How does a binder hold on to a surface made largely of valines and prolines, with acidic and polar side chains scattered among them? It must cover the nonpolar patches without stranding a charge or a hydrogen-bonding group away from water. That is the problem posed by a mostly helical site on an ABM domain-containing protein from Terriglobales, and the binder here is a nanobody. All structures and binding effects below are computed estimates, and none has been tested by experiment.

Target sequence: MFVLHVELKVKTGLQQALENTYREVFVPAISPQPGFQSANLLRPVEDGADYRLTLVFDNQSLQQAWVATDVHQQVWPQVESQCVGFSAIGYNTV

Starting nanobody: QVQLVESGGGLVQAGGSLRLSCAASGSISKFKMTGWYRQAPGKQRELVAAIFSFGTIIYADSVKGRFTLSRDNAKNTVYLQMNSLKPEDTAVYYCNVYDKEPYWGQGTQVTVSS

Co-folded model of the target and the binder:
Amino acid sequence: MFVLHVELKVKTGLQQALENTYREVFVPAISPQPGFQSANLLRPVEDGADYRLTLVFDNQSLQQAWVATDVHQQVWPQVESQCVGFSAIGYNTV
Amino acid sequence: QVQLVESGGGLVQAGGSLRLSCAASGSISKFKMTGWYRQAPGKQRELVAAIFSFGTIIYADSVKGRFTLSRDNAKNTVYLQMNSLKPEDTAVYYCNVYDKEPYWGQGTQVTVSS
């Protein structure tokens, strides 16, 4: 499987808004995508640390196809606007 | 469990119109997302249009200005009005809702002839 880890640097005061956008917009949009397996949004235990979004797909090509979709282009900005930045690292399971 | 029944597909000439309907077994106002996907032979299923619980509607770029998504909460029905149809719109159209997980209808065929 392909696993994407996205570190989210959430704007001060927008933590609850990010969590709501994740549940109400992002998860519904990604859930029917080909090759999608799971998503988790991880809230840091320590205040001020970054959130982590973990996405699992059958393979990297299907994750990249998701990023290229019109739906991703319309919903990801809603997540991004609540962050000062983000970074992503991909992994393959062994 | 959510039951979804699509109707309104068929054969139409290019430039024509069709209206798809999807009746749900539950209150559609409670779904976080309701919409339509389509799949042409040999292609991945793609979003056509979706409405989110906050009233935001998104469309695929290929259908903007031609297709209109609407819902009737009293009838628990979502509609896709498809105008100015093109041969490339030919596909099986699936109703989709999200309630803790995605649910799918069985699909309705839309065929657009030149």

Numbering runs sequentially along each chain and follows no antibody scheme. Every replacement is made in the nanobody, and each design is built on and compared with the incumbent, the best design so far.

Does Y98M gain or lose predicted affinity for the target? Result: It loses affinity. In the starting design, Y98 in CDR3 rests against the target's V27, P28 and S31. With methionine, the model cannot place the nanobody reliably. A flexible chain may be a poor substitute for a broad, rigid ring over this helix.

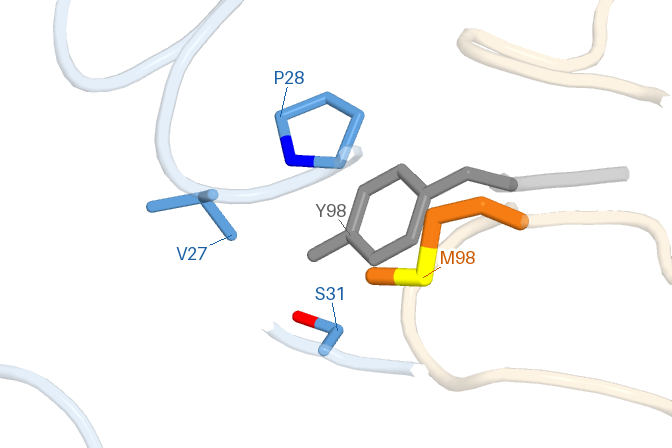
Y98M beside target V27, P28 and S31, with the old side chain in gray, the new one in orange and the target's residues in blue. The close-ups each come from a single predicted structure, whose polar contacts are dashed; only those that persist from model to model count as bonds in the text.

Is the combined effect of S53N, Y59H and P102N on predicted affinity enhancing, neutral or detrimental? Result: Detrimental. In the incumbent's CDR2, S53 grazes target E24 and Y59 makes a backbone hydrogen bond to target Q74, while P102 in CDR3 lies against target S31 and P32. The variant has no dependable pose, and no one replacement can be singled out.

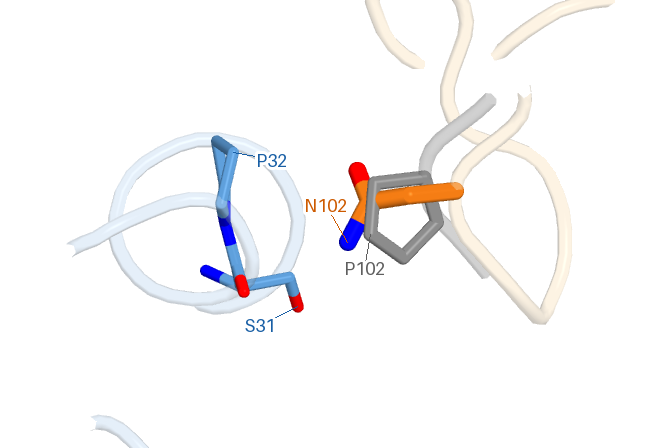
P102N near target S31 and P32.

Which prediction fits F52I: stronger binder, weaker binder or no change? Result: Weaker binder. F52 in CDR2 covers the target's V25 and A29, and isoleucine leaves the docking uncertain. Both residues are hydrophobic, so the reach or flat face of the ring probably matters too.

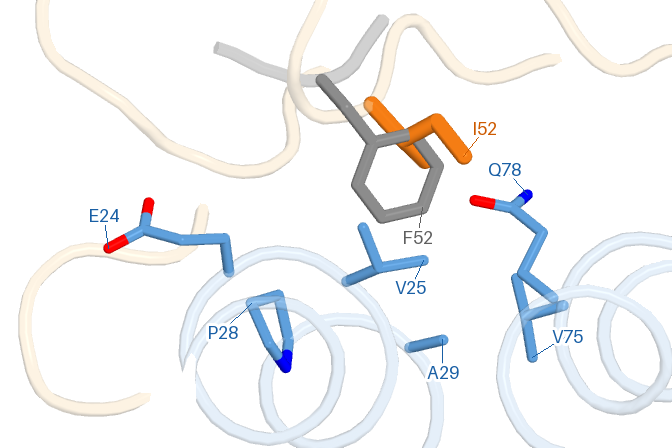
F52I among target residues including V25, P28, A29 and V75.

Should a design carrying F52W, I58Q and Y59N be prioritized? Result: No, predicted binding falls. The replacements affect F52's contact with target V25 and A29, I58's with target V71 and Q74, and the residue whose backbone bonds to Q74. No convincing pose emerges. Tryptophan may be too bulky, or glutamine too polar beside a valine, but their effects are not separated.

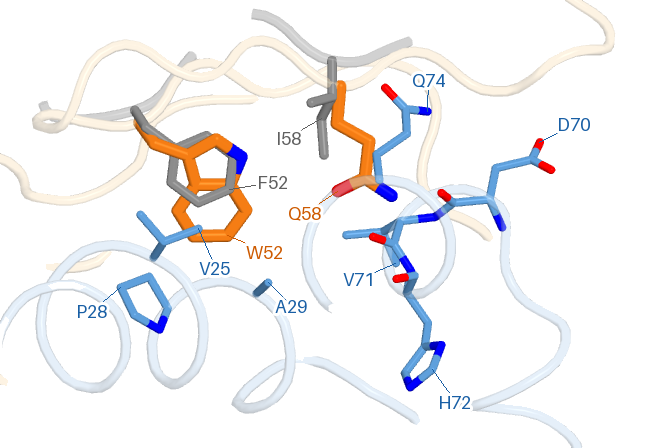
F52W and I58Q overlaid on the earlier pose, near target V25, A29, V71 and Q74.

Is Y98Q expected to gain or lose affinity? Result: It is expected to lose affinity. The tyrosine's contacts with target V27, P28 and S31 give way to an unresolved binding mode. Glutamine keeps some hydrogen-bonding ability, but presumably offers too little nonpolar surface for the valine and proline.

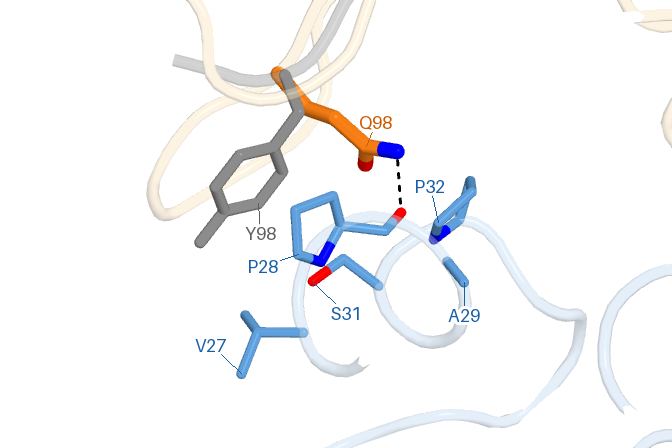
Y98Q with target V27, P28, A29, S31 and P32.

How should the modelled effect of F54G be classified: enhancing, neutral or detrimental? Result: Enhancing. F54 in CDR2 leans on target E24, whereas glycine makes no lasting contact with the target. A phenyl ring is an indifferent partner for a carboxylate, so removing it may leave E24 better solvated, or glycine may relax the loop. F54G is carried forward in the new incumbent.

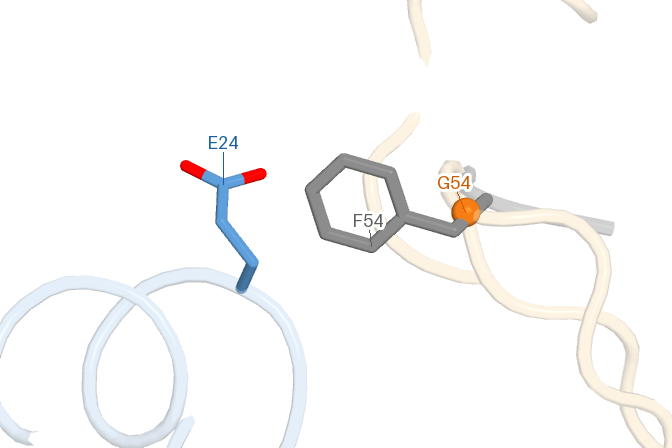
F54G next to target E24.

Does K32E sort as a stronger binder, a weaker binder or no change? Result: A much weaker binder, by prediction. K32 in CDR1 touches target E24 and P28 and forms a salt bridge with E24. With glutamate, the model finds no trustworthy arrangement. The likely reason is that the salt bridge is lost and two negative charges would face each other.

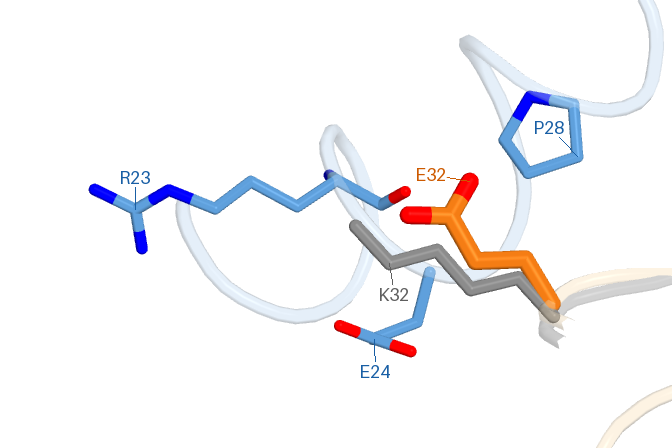
K32E overlaid on the earlier pose, with target R23, E24 and P28.

Is Y98M worth prioritizing now that the nanobody carries G54? Result: No, predicted binding falls sharply. Taking the ring off target V27, P28 and S31 again leaves the pose in doubt. The improvement in CDR2 does not appear to make this CDR3 contact dispensable.

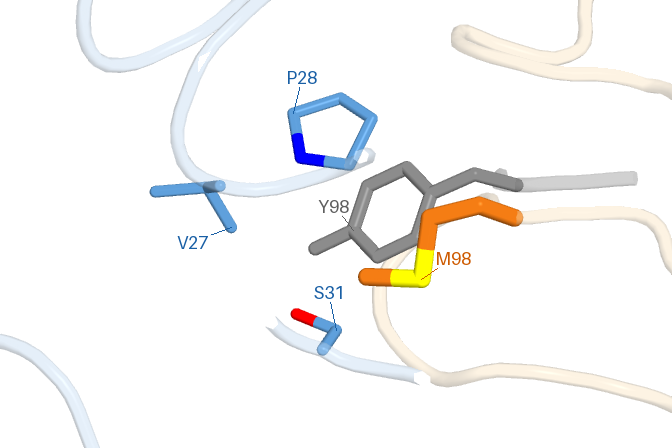
Y98M alongside target V27, P28 and S31.

Does Y59K gain or lose affinity in the model? Result: It gains affinity. Tyrosine and lysine make the same backbone hydrogen bond to target Q74, so the contacts do not explain the gain. One possibility is that the positive charge eases the close approach of two acids, the nanobody's D61 and the target's D70. Y59K joins F54G in the incumbent.

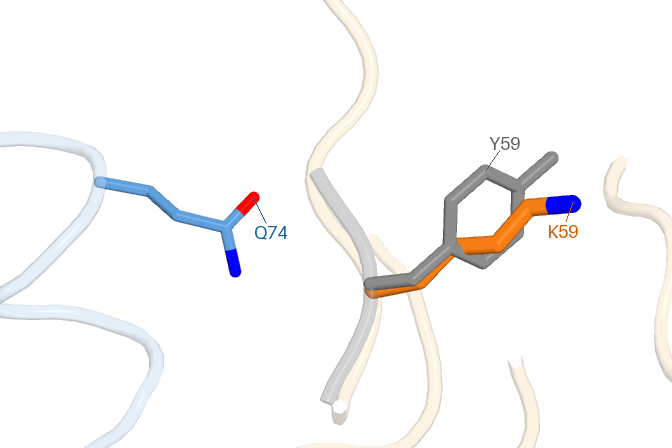
Y59K beside target Q74.

Is I58L predicted to be enhancing, neutral or detrimental? Result: Detrimental. I58 in CDR2 meets both V71 and Q74 on the target, while leucine keeps only Q74. The two side chains are isomers, which suggests that the position of the branch affects the fit against this helix.

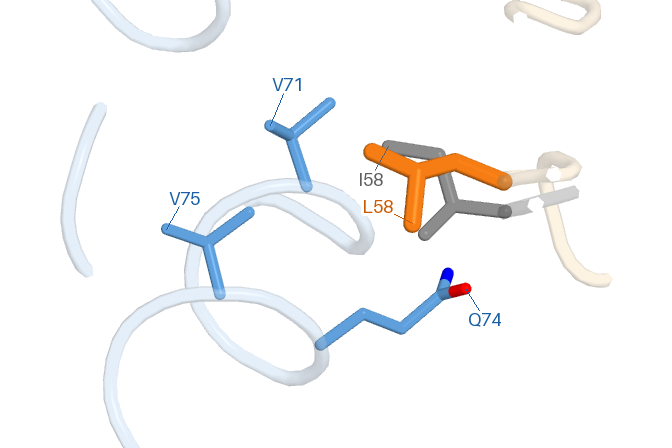
I58L near target V71, Q74 and V75.

Where does S53K fall: stronger binder, weaker binder or no change? Result: Essentially no change in predicted binding. Like serine, lysine only brushes target E24, and it forms no salt bridge. Elsewhere, nanobody M33 gains contact with target A29, and nanobody Y37 loses its hydrogen bond to target Q33. Opposite charges evidently need more than proximity to help, and the incumbent stays.

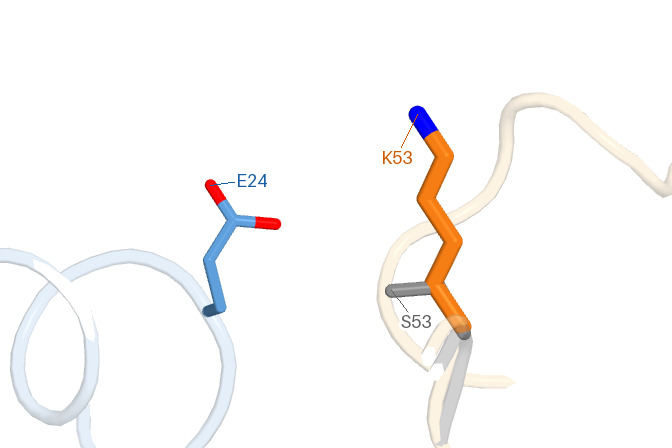
S53K near target E24.

Should Y98Q be given priority in a nanobody carrying G54 and K59? Result: No, computed binding drops steeply. Without the tyrosine over target V27, P28 and S31, the docking is once more unreliable. Methionine and glutamine have each now lost ground in two backgrounds, which points to a need for the tyrosine's shape.

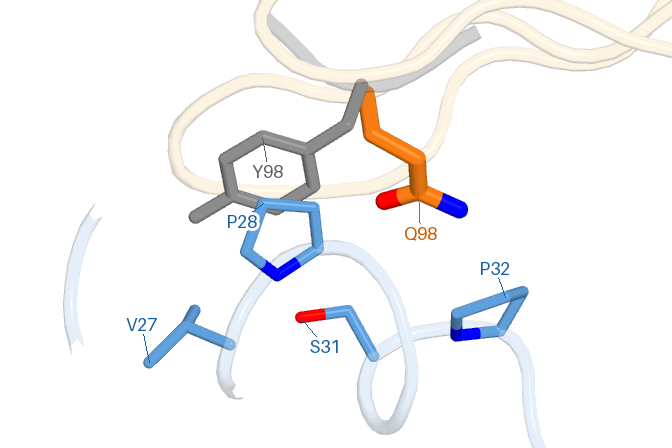
Y98Q against target V27, P28, S31 and P32.

Do K32Q, Y98T and P102G together gain or lose predicted affinity? Result: They lose a great deal. The original residues line the target's surface from E24 to P32, and the variant docks differently. Its Q32 hydrogen-bonds to the backbone of target G35, T98 meets target L62, and G102 just reaches target N59. These contacts apparently do not make up for the salt bridge and ring contacts given up.

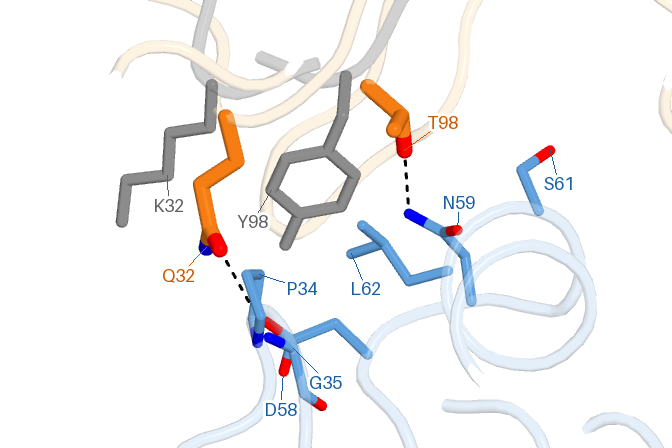
K32Q and Y98T with the old binder overlaid on the variant's pose, near target G35, N59 and L62.

Taken together, are M33L, S53K and N96S enhancing, neutral or detrimental? Result: Strongly enhancing, in the prediction. L33 in CDR1 keeps methionine's contact with target P28. The faint contacts of S53 with target E24 and of N96, in CDR3, with target P32 do not persist. Framework R45 gains a hydrogen bond to the backbone of target P32, while the nanobody's Y37 loses its bond to target Q33, its F52 leaves target A29 and its I58 leaves target V71.

The nanobody may be settling into a better fit, though the contacts hardly account for so large a gain. S53K alone was neutral, which hints at the other replacements or at the combination. All three enter the incumbent.

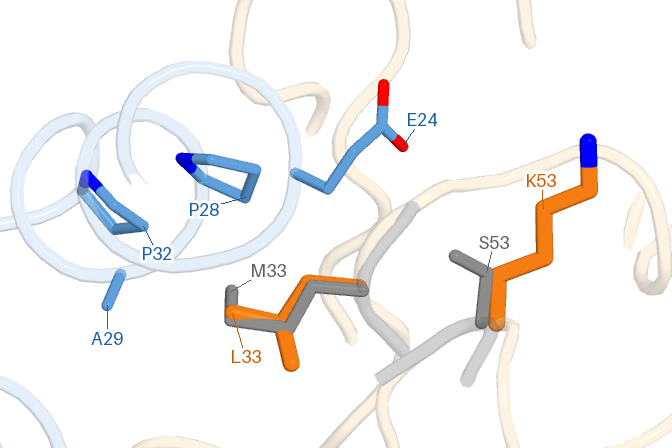
M33L and S53K with target E24, P28, A29 and P32.

Do F52L, I58L and Y98F make a stronger binder, a weaker one or no change? Result: A far weaker binder is predicted. F52 now spans target V25 and V75, and leucine reaches only V25. Position 58 trades target Q74 for V75, while F98 keeps target P28 and S31 and adds V27. F52I and I58L each hurt alone earlier, so the loss cannot simply be blamed on the tyrosine's missing hydroxyl.

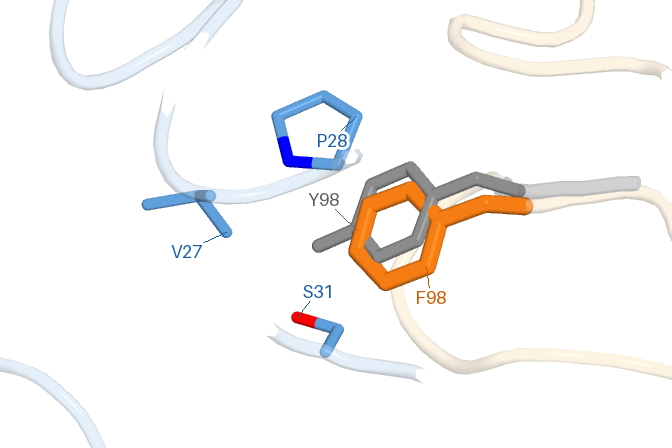
Y98F beside target V27, P28 and S31.

Should P102T be prioritized? Result: No, modelled binding falls. P102 nestles against target S31 and P32, whereas threonine holds no consistent contact. Proline probably supplies both a compact nonpolar surface and a restraint on the CDR3 backbone.

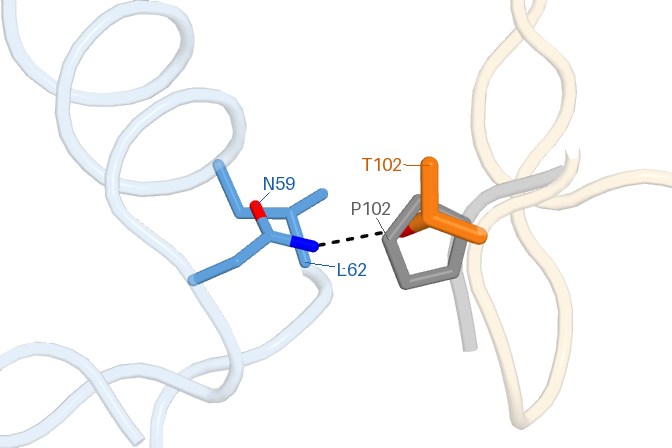
P102T with the old binder overlaid on the variant's pose, near target N59 and L62.

Is affinity expected to rise or fall with K32R, F52V and P102Q? Result: It is expected to fall heavily. The nanobody adopts another pose, in which R32 lies against target P34 in place of E24 and P28. V52 has no stable contact to replace those with target V25 and V75, and Q102 leaves target S31 and P32 to hydrogen-bond with target N59. Keeping a positive charge at position 32 does not preserve the pose in this combination, though arginine alone is untested.

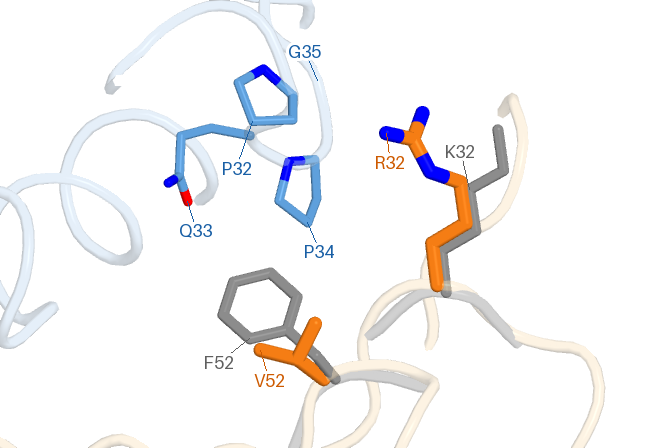
K32R and F52V with the old binder overlaid on the variant's pose, near target P32, Q33, P34 and G35.

Is the set K32G, I58L and Y98G enhancing, neutral or detrimental to predicted affinity? Result: Detrimental. Both glycines merely skim target P28, giving up the salt bridge to target E24 and the ring's contact with target S31. L58 retains target Q74. Nanobody K100 now touches target V27 and makes a backbone hydrogen bond to target S31, which may partly compensate for the missing side chains.

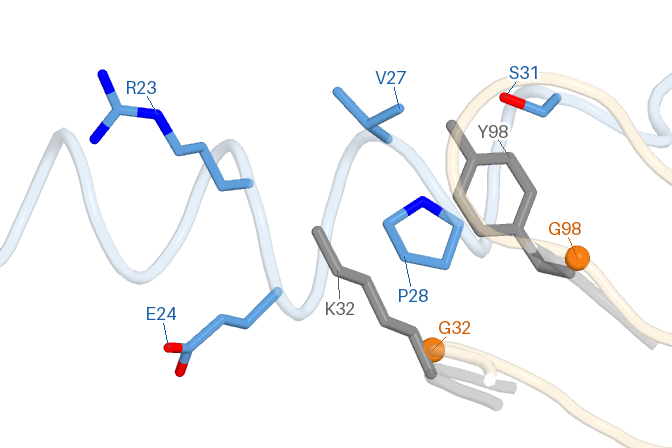
K32G and Y98G with target R23, E24, V27, P28 and S31.

The best design overall carries M33L, S53K, F54G, Y59K and N96S. It has a confidently modelled interface and is predicted to bind far better than the starting nanobody.

Final nanobody: QVQLVESGGGLVQAGGSLRLSCAASGSISKFKLTGWYRQAPGKQRELVAAIFKGGTIIKADSVKGRFTLSRDNAKNTVYLQMNSLKPEDTAVYYCSVYDKEPYWGQGTQVTVSS

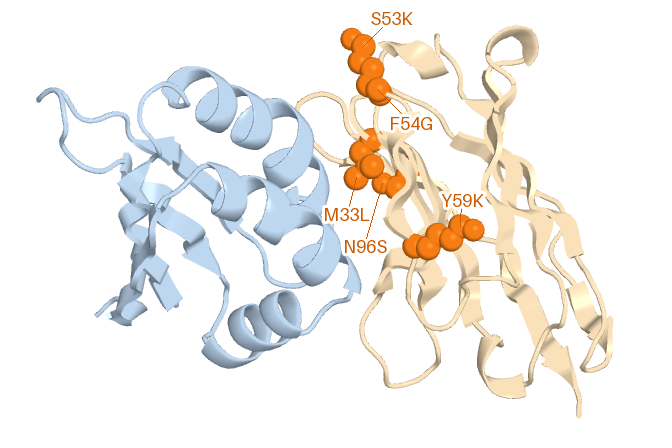
The final complex, with the target in pale blue, the binder in pale orange and the side chains that differ from the start as orange spheres.

For this target, the predictions favor a binder that pairs with E24 and fits closely over the neighboring prolines and valines. On the nanobody, that means lysine at 32 for the salt bridge, tyrosine at 98 over target P28 and S31, phenylalanine at 52 across target V25 and V75, and proline at 102 against target S31 and P32. Isoleucine is preferred to leucine at 58, beside target Q74. In the final model, framework Y37, R45 and W104 surround target P32, and framework L47 covers target V71.

The predictions also favor glycine over phenylalanine at 54 and lysine over tyrosine at 59, where the bond to target Q74 comes from the backbone. L33, K53 and S96 are supported only as a set. They argue against an acid facing target E24, against replacing the rings at 52, 98 and 102 with the open-chain residues tried, and against assuming that one hydrophobic side chain can stand in for another.